Designing an antibody Fv against a DUF1214 domain-containing protein

The target is a DUF1214 domain-containing protein from Actinomycetes.

Target sequence: MAYSQIYINPATEAVYPVCETDHLGRSLTGAHNYSITFAPDDLPPAEHFWSLTMYHRRGLLCDNVIGRHAITDRTPGLEVNDDGTLALLLQHARPSSAANWLPCPPGEFRVMLRLYGPRDLSWSPPAIVRVG

Starting Fv, numbered sequentially along each chain: VH: DVQLQESGPSLVKPSQTLSLTCSVTGDSIIDNSWSWIRKFPGNRLEYMGYVEFGDQTGYNPSLKSRISITRDTSKNQYYLDLNSVTTEDTATYYCANGNLQYWGQGTLVTVSA VL: DIVLTQSPATLSVTPGNSVSLSCRASQSVKVDFHWYQQKSHESPRLLIKFGSTLASGIPSRFSGSGSGTDFTLSINSVETEDFGMYFCQQDKSDIDTFGGGTKLEIK

In silico complex, binder last:
């Protein structure tokens, strides 16, 4: 199961999917590199905005070399692939292009996807795929 | 910055429930994980458990039948209840955030008749 | 249950000298391993995270090394403010465990 919990914050009407494992059920760890890829017609359906936030295993953000703790649909400089997909890179090691990089700790981590003003509560995020 | 403060009784009788409060300032407790740790006489530290977003909990198996950790997001507080205490539960009790970076000052709780 | 064994139990040192403290885990914690300092009547203070990363605000005379099962905390040129207890901690398992501590005291 790629995402283990969904919460609705009554003050913001947000959905908070939490993912602790990759697409094969393995724990997420900074020893490996991962991606989460959104199709161009399947971005998180948020009326206001969405965010993907990096957490230490116990729910706290970790310091990192570029000071980035979240990526949102308002993050400047995100690069879309030629096929229109948006691939976000979840890894401890700096990738060749840092534009879509969400740094993780060297140990175990999890991510939370928040939708502010969700338009479709039946929507499911894509799996996190281990790529290295 | 996040600050944590323990409060509660300093003396509890055997067989009663030890109840402590952690008051958190400088951040909301809604979206994070919050822990209880205790330090016994002789400097042994024991992680007791946590409560996190969605009111999910994890408890040390040695305490699982006796421990309850809850939160009140409207007061920005979380709580420890430890049932059926004995003198072996005498310790300094700390609240801390999930990655144990921010700790309260600690409160000594003595269990004696 | 992951048991952390610290050695030595007590370490006496003259200020200005360097020391190393050891912690061994009963099974691999990879890099989910951290060091804390606790002085008398104070709360624990995070020193080193993930085996080797210096925590914010910690002096550079502190360093950590190791991964897996064997970890070392080093203090280069001990200062009088460094005396106290040192604990290792792992958070690889769902419930954290701590080492038994090393007391650093003035020689």
């Amino acid at each position: 199961m790629a995402y283990s919990q969904i919460y609705i914050n009554p003050a913001t009407e947000a959905v908070y999917p939490v993912c602790e494992t990759d697409h094969l059920g393995r724990s997420l760890t900074g020893a490996h590199n991962y991606s989460i890829t959104f199709a161009p017609d399947d971005l998180p359906p948020a009326e206001h905005f969405w965010s993907l936030t990096m957490y230490h295993r116990r729910g706290l953000l970790c310091d990192n070399v570029i000071g980035r703790h979240a990526i949102t649909d308002r993050t400047p400089g995100l690069e879309v692939n030629d096929d229109g997909t948006l691939a976000l890179l979840l890894q401890h090691a700096r990738p060749s292009s840092a534009a879509n990089w969400l740094p993780c700790p060297p140990g175990e981590f999890r991510v939370m996807l928040r939708l502010y003003g969700p338009r479709d509560l039946s929507w499911s995020p894509p799996a996190i795929v281990r790529v290295g | 910055d996040v600050q944590l403060q323990e409060s509660g009784p300093s003396l509890v009788k055997p067989s009663q429930t030890l109840s402590l409060t952690c008051s958190v300032t400088g951040d909301s407790i809604i979206d994070n994980s919050w822990s209880w740790i205790r330090k016994f006489p002789g400097n042994r530290l024991e992680y007791m458990g946590y409560v996190e977003f969605g009111d999910q909990t994890g408890y040390n198996p040695s305490l699982k039948s006796r421990i309850s950790i809850t939160r009140d997001t409207s007061k920005n507080q979380y709580y420890l209840d430890l049932n059926s205490v004995t003198t072996e539960d005498t310790a300094t009790y700390y609240c801390a955030n999930g990655n144990l970076q921010y700790w309260g000052q600690g409160t000594l709780v003595t269990v004696s008749a | 249950d992951i048991v952390l064994t610290q050695s030595p139990a007590t370490l006496s040192v003259t200020p200005g000298n360097s020391v190393s403290l050891s912690c061994r885990a009963s099974q691999s914690v990879k890099v989910d391993f951290h060091w804390y300092q606790q002085k008398s009547h104070e709360s624990p203070r995070l020193l080193i995270k993930f085996g080797s990363t210096l925590a914010s605000g910690i002096p550079s005379r502190f360093s950590g090394s190791g991964s897996g099962t064997d970890f070392t905390l080093s203090i280069n040129s001990v200062e009088t403010e460094d005396f106290g207890m040192y604990f290792c901690q792992q958070d690889k398992s769902d419930i954290d465990t701590f080492g038994g501590g090393t007391k650093l005291e003035i020689k």

Every structure and binding effect described here is a computer prediction, with none measured in the laboratory.

The first variant, VH G54D in CDR-H2, is predicted to be very harmful. The glycine makes no lasting contact with the target, yet with aspartate the complex can no longer be modelled reliably. No lost contact explains this, though the loop may be sensitive to the shape of this residue. The starting Fv remains the parent sequence.

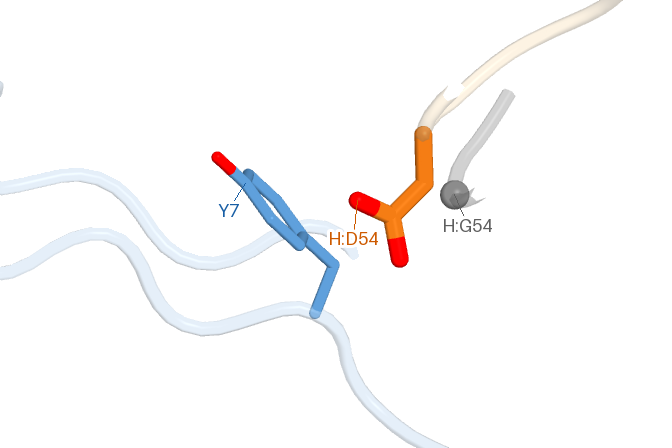
VH G54D is shown near target Y7, with the old side chain in gray, the new one in orange and the target in blue. Throughout, dashed lines are the polar contacts of just the one model drawn; some don't hold up in repeat predictions, and the text doesn't count them.

With VL D32N in CDR-L1, predicted binding is much weaker. VL D32 hydrogen bonds to the backbone of target E108 while lying close to that residue's negative charge. Asparagine would remove the repulsion, but it leaves the binding mode uncertain. The carboxylate may be worth more as a hydrogen bond acceptor than it costs in repulsion, and it is retained.

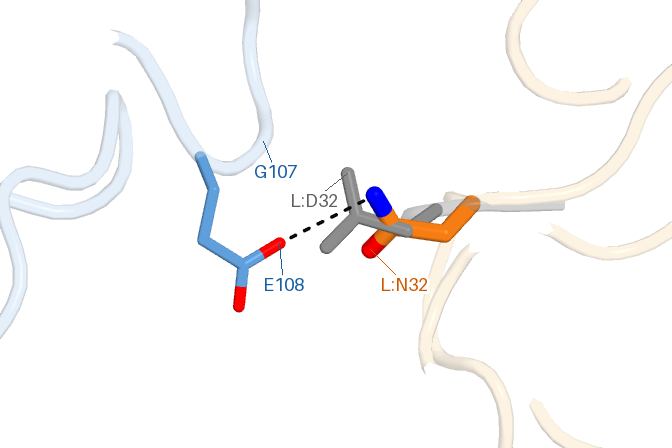
VL D32N is shown with target G107 and E108.

Combining VH E52Y in CDR-H2 with VL D91H in CDR-L3 ranks far worse. In the parent sequence, VH E52 forms a salt bridge with target R110, while VL D91 lies against target H56, hydrogen bonds to it and makes a backbone hydrogen bond to target R57. The variant has no dependable placement. Both substitutions put a ring where an acid faced a basic patch, so either could be responsible, and both are discarded.

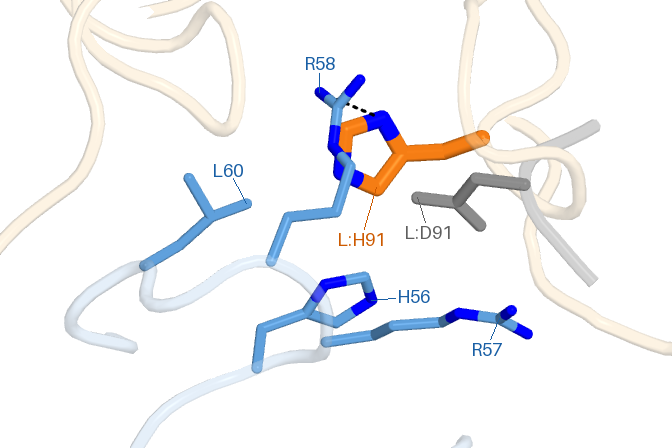
VL D91H is shown with target H56, R57, R58 and L60.

The framework substitution VL K49R is computed to be strongly unfavorable. The lysine forms a salt bridge with target D63. Arginine preserves the charge, yet no convincing complex emerges, perhaps because its broader guanidinium group fits poorly. The lysine stays.

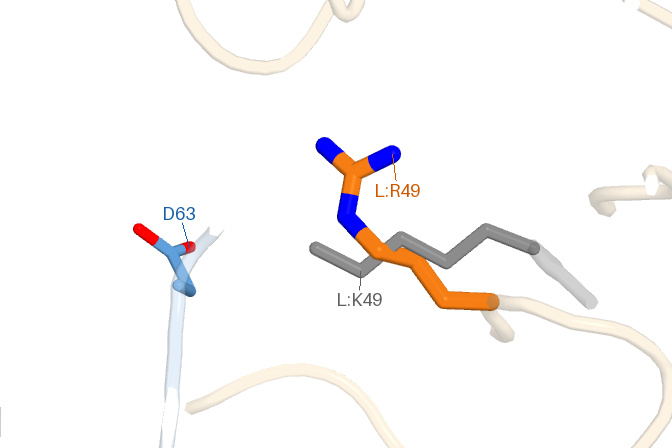
VL K49R is shown with target D63.

Predicted binding is much weaker when VH N32S in CDR-H1 is paired with VH G54L. VH N32 rests against target L60, and a shorter serine could give up that contact, while leucine adds bulk where the parent sequence has no side chain. The resulting model is too uncertain to distinguish these possibilities, and neither substitution is kept.

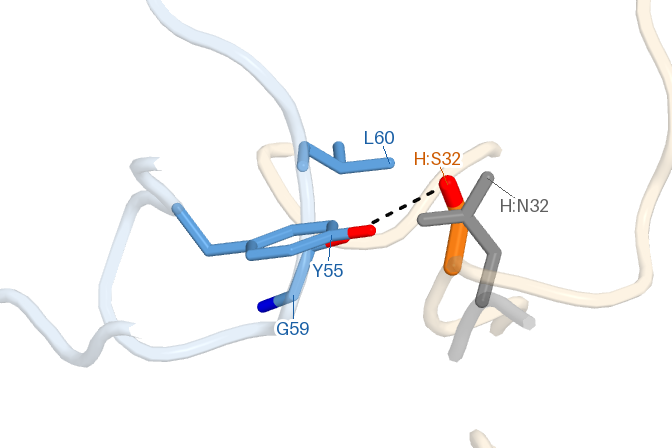
VH N32S is shown with target Y55, G59 and L60.

On its own, VH G54R ranks worse than the parent sequence. The arginine reaches target V15, which the glycine did not touch. That added contact apparently fails to repay the cost of accommodating a long, charged side chain, so the parent sequence is unchanged.

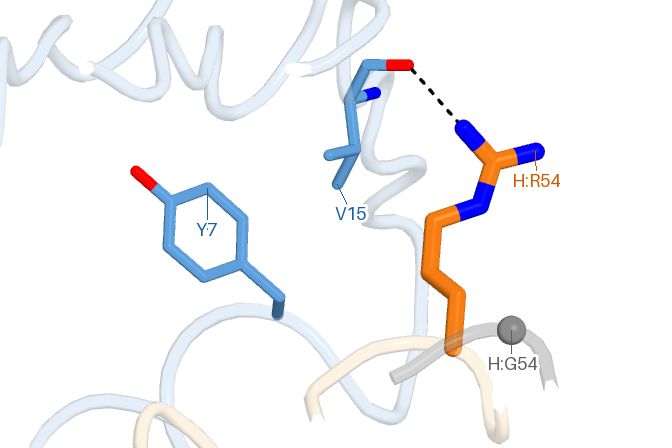
VH G54R is shown with target Y7 and V15.

VL I95H in CDR-L3 is predicted to be harmless, ranking about level with the parent sequence. The isoleucine only grazes target R58, and the histidine makes no persistent contact. This side chain seems to contribute little to the interface. With nothing gained, the isoleucine is retained.

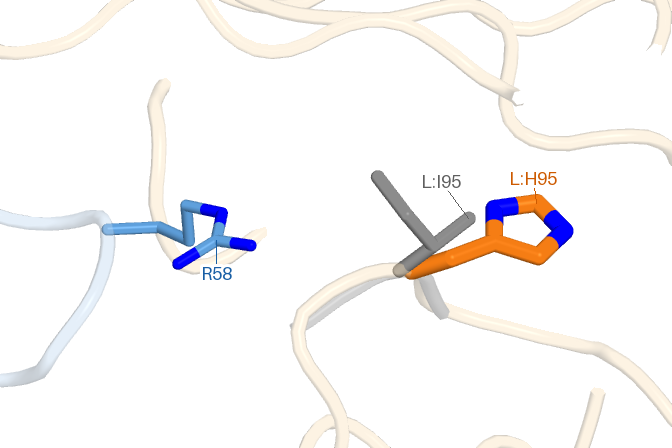
VL I95H is shown with target R58.

Together, VH N97I in CDR-H3 and VL F50L in CDR-L2 are predicted to be very harmful. VH N97 has no regular target contact, whereas the VL F50 ring lies against target H56, P105, P106 and G107. The variant cannot be placed with confidence and is dropped. Losing a flat aromatic face against histidine and proline rings is a plausible cause, but VH I97 might also disturb its own loop.

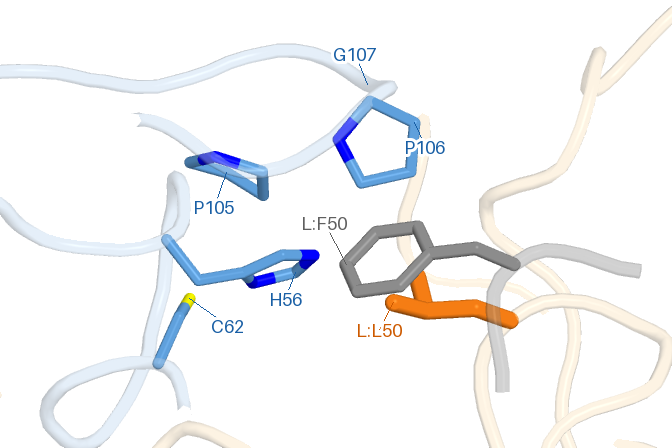
VL F50L is shown with target H56, C62, P105, P106 and G107.

The pair VH S33G in CDR-H1 and VH G54P ranks better. VH S33 leaned against target R58, and the glycine instead forms a hydrogen bond with it, backbone to backbone. Neighboring VH N32 gains contact with target G59 and a hydrogen bond to the target L60 backbone, although VH F53 loses contact with target M112.

Removing the serine side chain may let CDR-H1 approach more closely. The proline makes no steady contact in this model but could stabilize the CDR-H2 turn. Their contributions cannot be separated, and both enter the parent sequence.

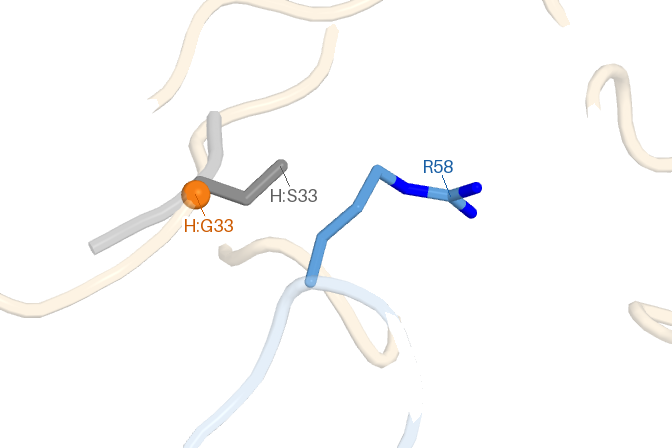
VH S33G is shown with target R58.

VH I30A in CDR-H1 with VH N99L in CDR-H3 is computed to be strongly unfavorable. Neither residue at VH position 30 holds a target contact. VH N99 sits against target G59, while the leucine meets target H56 and L60. VH F53 regains target M112 and VH Q56 hydrogen bonds to target Y7, but VL D32 loses its hydrogen bond to target E108, VL D91 its hydrogen bond to target H56, and VL D94 its salt bridge with target R57.

The pair may shift the Fv enough to trade well-placed polar interactions for less useful contacts. It is not carried forward.

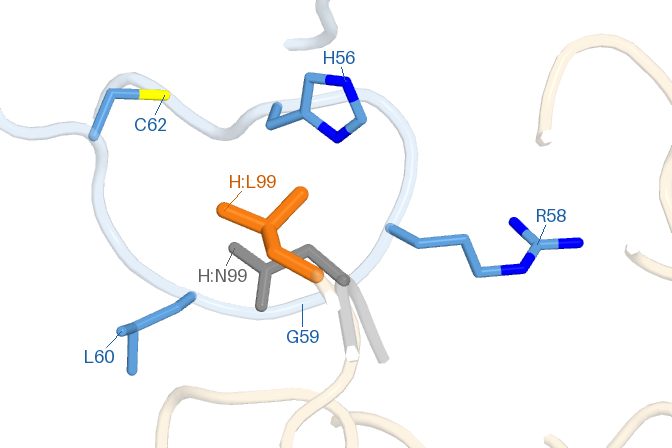
VH N99L is shown with target H56, R58, G59, L60 and C62.

Predicted binding is stronger with VH Q101E in CDR-H3. The glutamine brushes target D63, and the glutamate instead lightly touches target L61. Elsewhere, VH F53 gains contact with target M112 and R114, and VH N99 with target H56, while VH D31 loses packing against target R114 and VL V31 against target P106. An extra negative charge may suit this arginine-rich site, but the glutamate's own contacts do not explain the gain. This variant becomes the parent sequence.

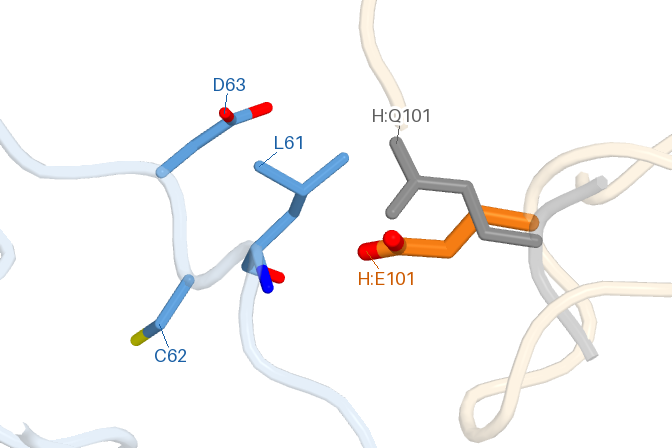
VH Q101E is shown with target L61, C62 and D63.

A variant carrying VH G33S and VH S35P, both in CDR-H1, ranks far worse. In the parent sequence, VH G33 makes its backbone hydrogen bond with target R58, which VH S35 only skims. No reliable complex is obtained. Serine at VH position 33 was tolerated in the starting Fv, so suspicion falls on the proline, which lacks a backbone NH and could distort the strand. That substitution is not tested alone, however, and both are set aside.

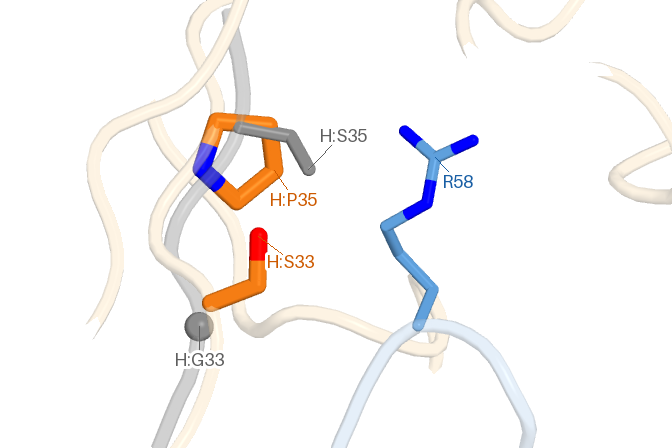
VH G33S and VH S35P are shown with target R58.

VH D31E in CDR-H1 together with VH Y102I in CDR-H3 is predicted to be helpful. The glutamate keeps the aspartate's backbone hydrogen bond to target Y55, but lies against target R114 in place of forming a salt bridge. The isoleucine contacts target C62, whereas the tyrosine had no stable partner. VH E101 now also touches target C62 and hydrogen bonds to its backbone, and VH N99 hydrogen bonds to the target H56 backbone. VL D91 loses packing against target R57.

A compact hydrophobic side chain suits cysteine and may help seat CDR-H3, though the benefit can be assigned only to the pair. Both substitutions join the parent sequence.

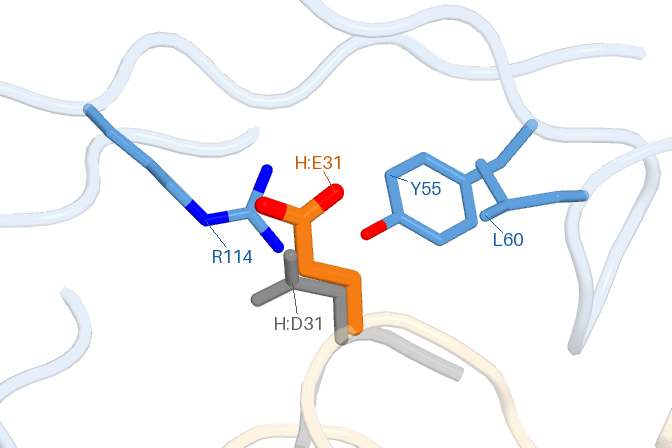
VH D31E is shown with target Y55, L60 and R114.

With VH Y50G in CDR-H2 and VH G98L in CDR-H3, predicted binding is much weaker. VH Y50 lies against target R58, and VH G98 just reaches the same arginine. The variant's position on the target is unresolved. Removing the ring may leave the arginine unsupported, while the leucine may crowd it. Neither substitution is adopted.

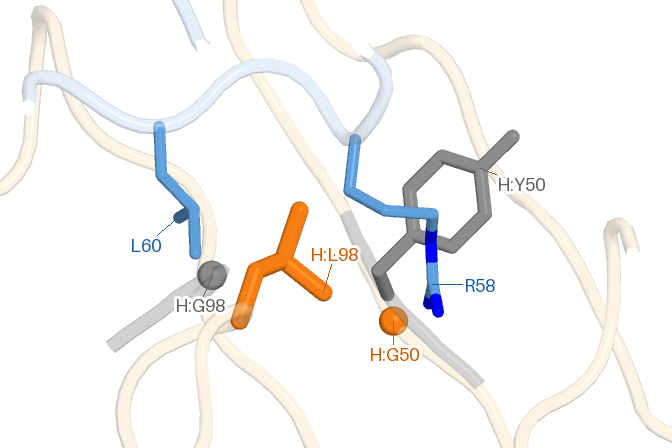
VH G98L and VH Y50G are shown with target R58 and L60.

Pairing VH P54F with VL D32Y is computed to be strongly unfavorable. By now VH P54 nestles against target I6 and I8, and VL D32 still hydrogen bonds to the target E108 backbone. The two large rings yield no trustworthy model, and the pair is rejected. Either could be at fault, since the earlier variants suggest that both positions are selective.

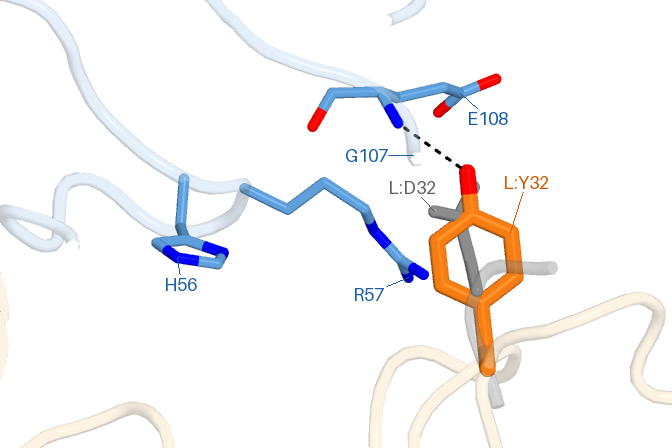
VL D32Y is shown with target H56, R57, G107 and E108.

The best design carries VH D31E, S33G, G54P, Q101E and Y102I, with VL unchanged. It ranks far better than the starting Fv, and its interface is modelled with confidence.

Final Fv: VH: DVQLQESGPSLVKPSQTLSLTCSVTGDSIIENGWSWIRKFPGNRLEYMGYVEFPDQTGYNPSLKSRISITRDTSKNQYYLDLNSVTTEDTATYYCANGNLEIWGQGTLVTVSA VL: DIVLTQSPATLSVTPGNSVSLSCRASQSVKVDFHWYQQKSHESPRLLIKFGSTLASGIPSRFSGSGSGTDFTLSINSVETEDFGMYFCQQDKSDIDTFGGGTKLEIK

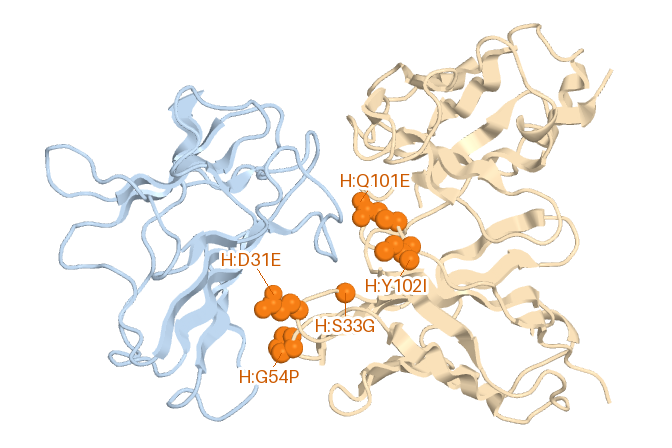
The whole final complex is shown with the target in pale blue, the Fv in pale orange and the side chains that differ from the start as orange spheres.

The predictions favor an Fv that closely follows the target segment from Y55 to C62, often by hydrogen bonding to its backbone. VH E31, N32, G33, N99 and E101 and VL D91, S93 and D94 supply these bonds, making small or polar residues the preferred choices. Charge pairing matches VL D96 with target R58, VH E52 with target R110, and VL K92 with target E108. Around this polar core, the models favor aromatic rings at VH 50 against target R58, at VH 53 against target I8, Y16, M112 and R114, and at VL 50 against target H56 and P105 to G107. Compact nonpolar residues complete the fit, with VH P54 beside target I6 and I8, VH I102 beside target C62, and VL V31 beside target P106.

On the evidence of single substitutions, the predictions argue against aspartate or arginine at VH 54, asparagine at VL 32, and arginine at VL 49, although the VL K49 salt bridge is not among the final contacts. Paired substitutions suggest, less firmly, avoiding bulk at VH 54 and 98, leucine at VH 99, proline at VH 35, and loss of the acids at VH 52 and VL 91 or the rings at VH 50 and VL 50. Overall, they favor preserving the polar network and aromatic contacts while making modest adjustments to the VH loops.